Client: The target is an ArsR/SmtB family transcription factor from Fibrella forsythiae: MPYQPTSTFEQAAYLLKGIAHPLRMQILKLLEQTPGLSVTDLMDRLQAEQSLVSHHLTRMRRKGLVVAEREGKNAYYSLSDQRFVTIIDLILDSRQLKALLGKAARGLAT

The starting nanobody, numbered sequentially along its chain, is: EVQLVESGGGVVQPGGSLRLSCVASRIDIGSKVMAWYRQTPGNQRDWLATIISDKKKIYADSVKGRFTVSRDNAKNTVYLQMNSLRPEDTALYYCRDASSDYWGQGTLVTVSS

In silico complex, binder last:
Amino acid sequence: MPYQPTSTFEQAAYLLKGIAHPLRMQILKLLEQTPGLSVTDLMDRLQAEQSLVSHHLTRMRRKGLVVAEREGKNAYYSLSDQRFVTIIDLILDSRQLKALLGKAARGLAT
Amino acid sequence: EVQLVESGGGVVQPGGSLRLSCVASRIDIGSKVMAWYRQTPGNQRDWLATIISDKKKIYADSVKGRFTVSRDNAKNTVYLQMNSLRPEDTALYYCRDASSDYWGQGTLVTVSS
């Protein structure tokens, strides 16, 4: 059975789950910088395999996080809403994330 | 090594026009998604236009109807035709291969009354 959120917060959580993956966050940031990227463009920027990038793009498109336009044999992707990147940027700028990164860096140095 | 050289910038009055050029070496721009950006001091680079093919181009709302991206594959050159220029179009303009994170030096456009 597909998930069918019934409340405002359930629907919001469903959408946030679509963003909550490192590769998806990177895809959204790249599409903010340059709308109209193909799977191949994203593979090259992310140094990731086509099947993995395509898998995430398919799920992100289904949740309305990205839109796809066809040109020839390829699909070209753009953000549906800039606010999805705004959420990511707020987290990236948070003291909580900076603290976690500081802890991880000290662990790697040992 | 890939080089992208932007040119065609200058000083122009409001309502004027300029055509920017981006000459590429070591890549075939005809096989690439190419894009134009601009940057004002103290701000991030703003995306302006993407050319996917001669028939498929995408524009930022702020320039739609005024700017046109195009390319000449024989000259390995991407163009940005800028019409109806406004003072807020004053910026340093860059082109880029969308698959790369390389940035050139850009070309300066000044629109002043």

Consultant: All structures and binding effects here are predicted by computation, not measured in a laboratory.

Client: What does A35E do? The binder's A35, in CDR1, only grazes the target's T34.

Consultant: It scores far below the starting design, and no reliable pose emerges. Glutamate is longer than alanine and charged, so it may lack room or a partner beside this target loop.

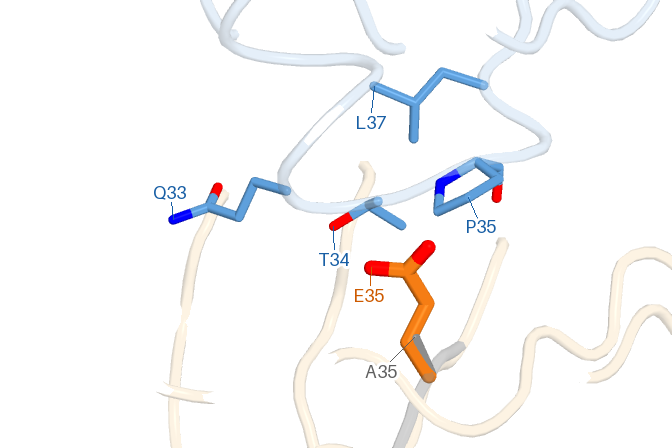
A35E laid onto the earlier pose near target Q33, T34, P35 and L37, with the old side chain gray, the new one orange and the target blue. Only one of the repeated predictions is pictured each time, with dashes for its possible hydrogen bonds; the text follows the consensus of the predictions, so the two can differ.

Client: What about S100V with D101Y, in CDR3? S100 hydrogen-bonds through its backbone to the target's R45, which D101 just brushes.

Consultant: The pair brings a large predicted loss and leaves the binding pose uncertain. Both mutations add hydrophobic bulk near a charged residue, but this mutant cannot separate their effects.

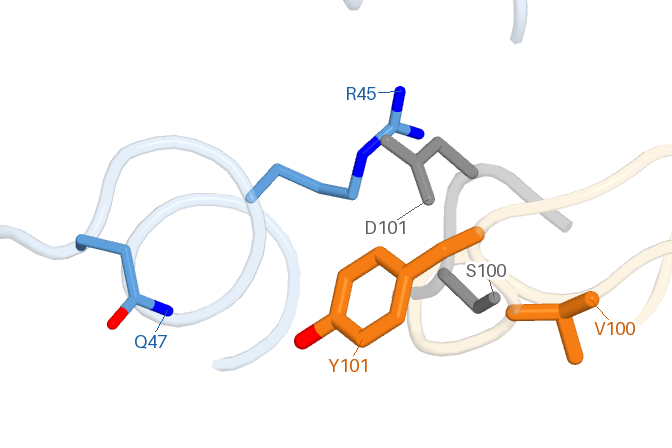
S100V and D101Y laid onto the earlier pose, with target R45 and Q47.

Client: And V33I with I58L? In CDR1, V33 packs against the target's D41 and Y76; in CDR2, I58 lightly touches its P35, G36 and S78.

Consultant: This mutant comes out behind in the prediction, without a dependable pose. Both mutations are conservative, which suggests that exact shape matters at one site or both.

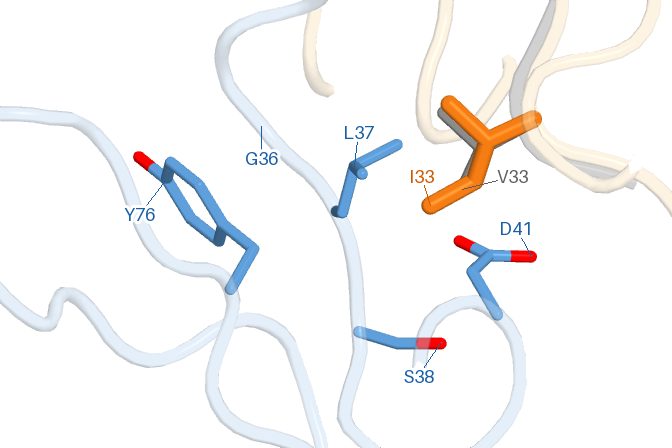
V33I with target G36, L37, S38, D41 and Y76.

Client: The binder's I52, in CDR2, rests on the target's E71 and Y76. How does I52M fare?

Consultant: Predicted affinity is much lower, and the model cannot place the binder with confidence. Methionine is also hydrophobic, but its flexible, unbranched chain may fit against the tyrosine less snugly than isoleucine.

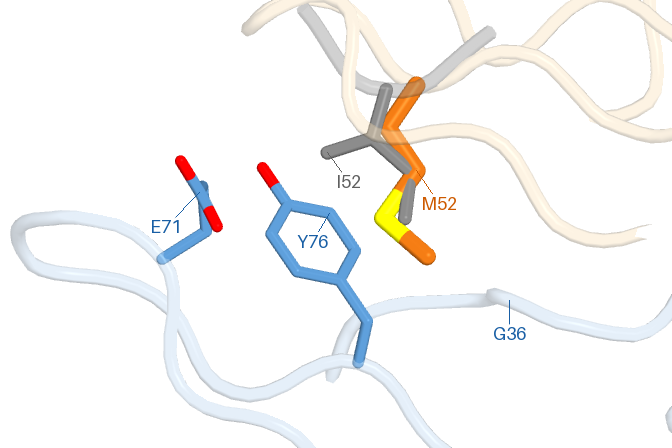
I52M with target G36, E71 and Y76.

Client: In CDR3, S99 packs against the target's D41. What happens with S99R?

Consultant: It is predicted to bind far worse, with no trustworthy pose. Arginine could in principle pair with the target's D41 or D44, but its length may be hard to accommodate against this helix, which also carries the positive R45.

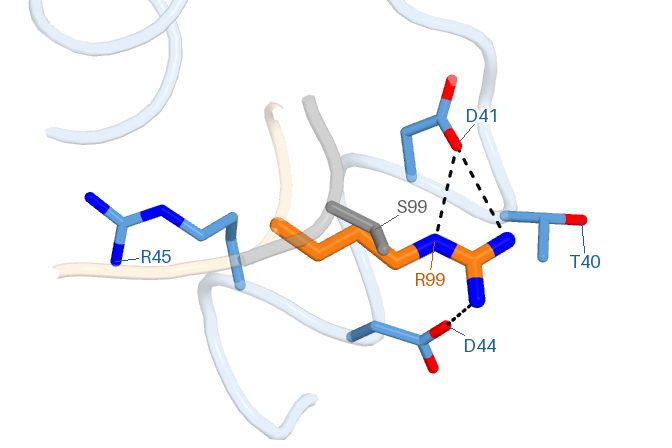
S99R with target T40, D41, D44 and R45.

Client: What does D101W give, replacing the binder's aspartate that grazes the target's R45?

Consultant: A large predicted loss. The pose is unresolved, so any reason is tentative. Aromatic rings can stack on arginine, but a broad, rigid indole may not fit here.

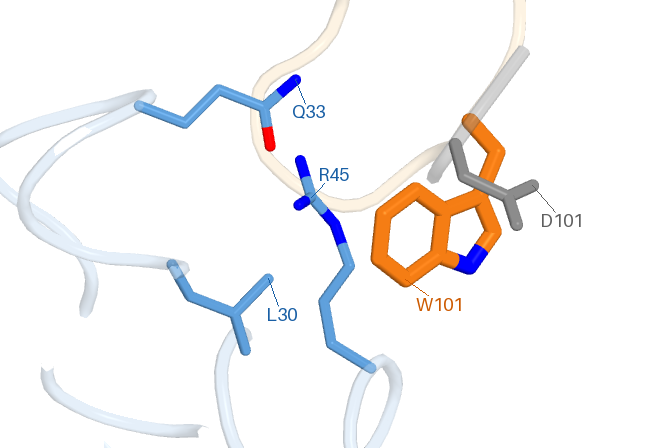
D101W with target L30, Q33 and R45.

Client: Take R96D with S99N, both in CDR3. R96 hydrogen-bonds to the target's Q33 and T34 but lies near the like charge of R45, while S99 sits against D41.

Consultant: Together they fall far behind in the prediction, and no clear pose forms. Aspartate would remove the repulsion but may be too short to keep those hydrogen bonds, and asparagine may crowd the helix. Either could be responsible.

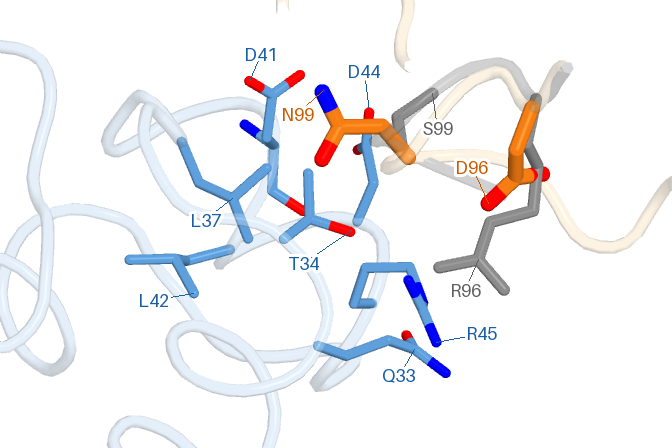
R96D and S99N laid onto the earlier pose, with target Q33, T34, L37, D41, L42, D44 and R45.

Client: In CDR2, S53 touches and hydrogen-bonds to the target's E71. What about S53Y?

Consultant: It scores well below the starting design, with a large loss and a doubtful pose. Tyrosine keeps a hydroxyl but holds it much farther from the backbone, probably out of position for that bond.

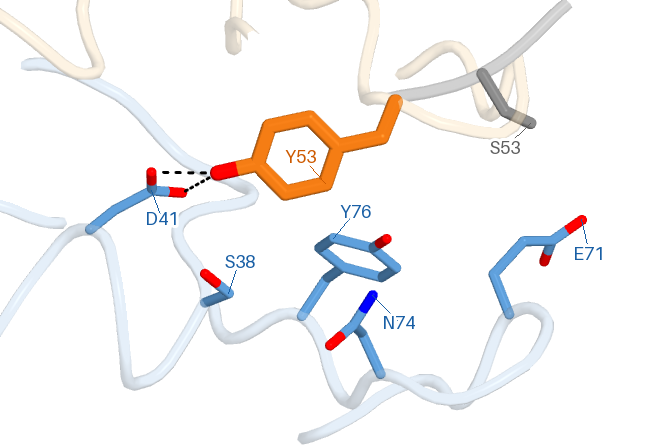
S53Y with target S38, D41, E71, N74 and Y76.

Client: How does D101S compare, given the aspartate's light contact with the target's R45?

Consultant: Predicted affinity is about unchanged. Serine brushes R45 in the same way, while the binder's I52 loses its packing on the target's E71. The negative charge at 101 seems dispensable.

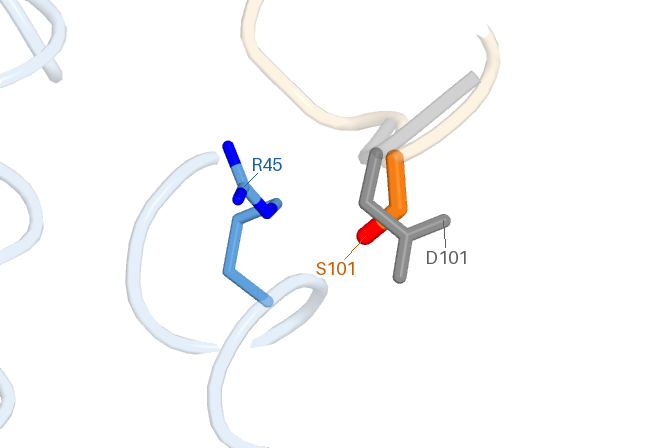
D101S with target R45.

Client: And D101Y alone, at that same spot on the edge of the target's R45?

Consultant: It is predicted to bind much worse, with no settled pose. As with tryptophan, an aromatic ring seems to fit poorly. This mutation could explain the earlier loss with S100V, so valine's own effect remains unknown.

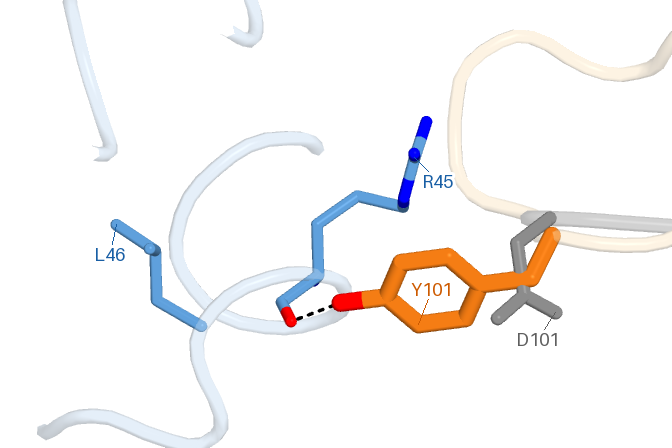
D101Y with target R45 and L46.

Client: What does S99T do where the binder's serine meets the target's D41?

Consultant: The predicted loss is large, and the placement is unreliable. Threonine keeps the hydroxyl and adds only a methyl branch, suggesting that this position has little spare room or constrains the backbone's shape.

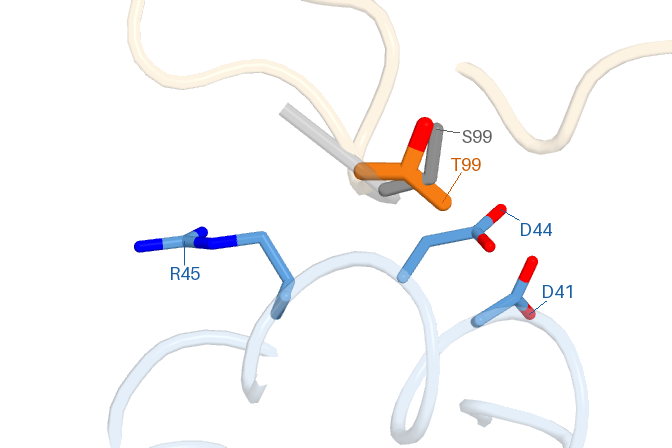
S99T with target D41, D44 and R45.

Client: What about S100N, at the binder residue whose backbone bonds to the target's R45?

Consultant: It comes out far behind in the prediction, lacking a convincing pose. The original contact does not explain this, since asparagine has the same backbone groups. Perhaps the larger side chain reshapes the loop.

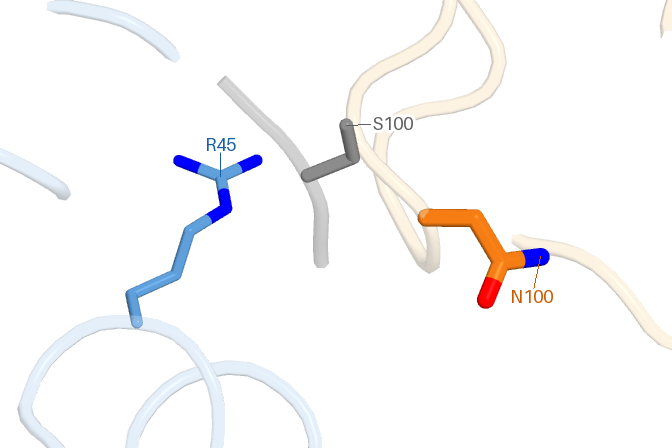
S100N with target R45.

Client: How does S99G fare, again changing the serine packed against the target's D41?

Consultant: It is a predicted gain and becomes the best design so far. Glycine lightly touches the target's D41, D44 and R45, and the binder's framework W47 gains packing on the target's T34. Having no side chain may let the loop settle against the helix, consistent with the losses for mutants carrying arginine, asparagine or threonine here.

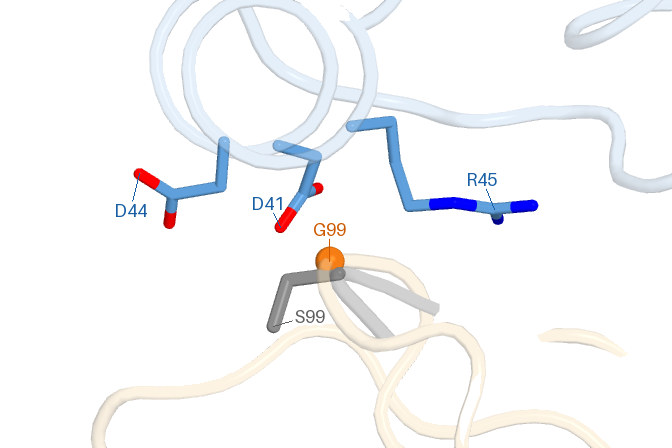
S99G with target D41, D44 and R45.

Client: On that design, what do K56F and D101K do? In CDR2, K56 forms a salt bridge with the target's E69 and packs on E71; D101 still skims R45.

Consultant: The mutant scores above the best design so far, and both mutations are carried forward. F56 packs on the target's E69, E71 and Y76, while K101 only grazes R45. The binder's I52 and S53 lose packing on E71. A ring lying across these strand residues may be worth more than an exposed salt bridge, but neither mutation is tested alone, so the credit cannot be assigned.

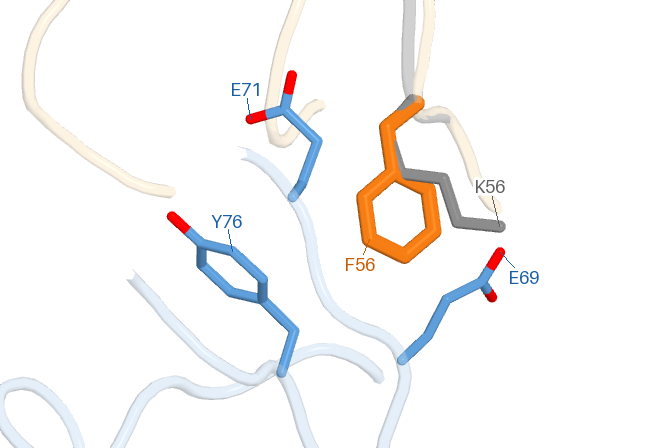
K56F with target E69, E71 and Y76.

Client: What about adding A98G? In CDR3, the backbone of A98 hydrogen-bonds to the target's R45.

Consultant: It comes out ahead in the prediction, making this the best design so far. That bond goes, and G98 only brushes the target's L37, D41 and R45. However, the binder's G99 gains a backbone hydrogen bond to D41, and its D97 no longer sits near that residue's like charge. Adjacent glycines probably let the loop adopt a better-fitting shape.

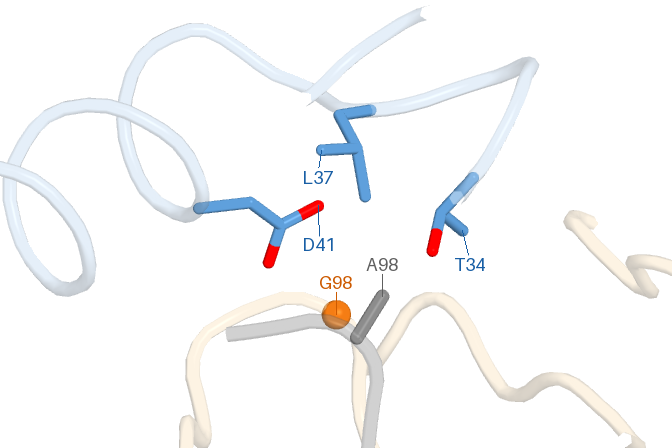
A98G with target T34, L37 and D41.

Client: And F56L with K101R? F56 covers the target's E69, E71 and Y76, and K101 now packs against R45.

Consultant: Predicted affinity is about level with the best design so far, so neither mutation is kept. L56 makes only glancing contact with E69 and E71 and misses Y76. R101 still packs on R45, and the binder's S100 regains a backbone bond to it. These changes may offset each other, or both may matter little.

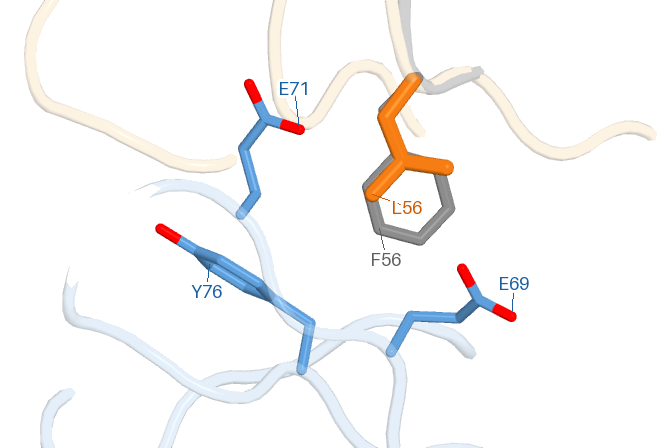
F56L with target E69, E71 and Y76.

Client: Which design is best overall?

Consultant: The one carrying K56F, A98G, S99G and D101K. It is predicted to bind far better than the starting design, with a confidently modelled interface. Its sequence is: EVQLVESGGGVVQPGGSLRLSCVASRIDIGSKVMAWYRQTPGNQRDWLATIISDKFKIYADSVKGRFTVSRDNAKNTVYLQMNSLRPEDTALYYCRDGGSKYWGQGTLVTVSS

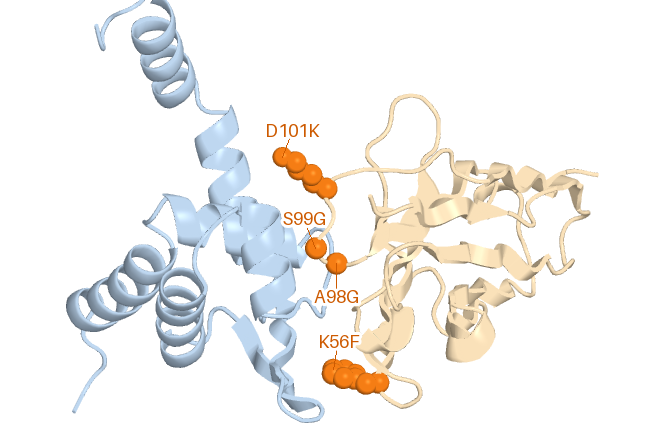
The final complex, with the target pale blue, the binder pale orange and the side chains that differ from the start as orange spheres.

Client: So what does this target want from a binder?

Consultant: At the target's helix bearing D41 and R45, the predictions favor a compact, flexible CDR3. Glycines at binder positions 98 and 99 give the clearest individual gains, with the backbone of 99 bonding to D41. Position 101 accepts aspartate, serine, lysine or arginine in the designs tried, so opposite charge to R45 appears unnecessary.

Around the target's E69, E71 and Y76, they favor closely fitted side chains: valine at binder position 33 and isoleucine at 52 against Y76, and a small hydrogen-bond donor, serine, at 53 for E71. Phenylalanine at 56 spans all three, although a mutant with leucine there holds level.

The target's T34 and P35 loop is held by binder residues that are never varied: Y37 bonds to T34, T50 bonds to the backbone of P35, and W47 packs on both.

The predictions disfavor side chains larger than serine at 99, aromatic rings at 101, glutamate at 35, methionine at 52, tyrosine at 53 and asparagine at 100. The combinations V33I with I58L and R96D with S99N also lose ground. These mutants all lack a reliable pose, so the predicted losses are firmer than the explanations for them.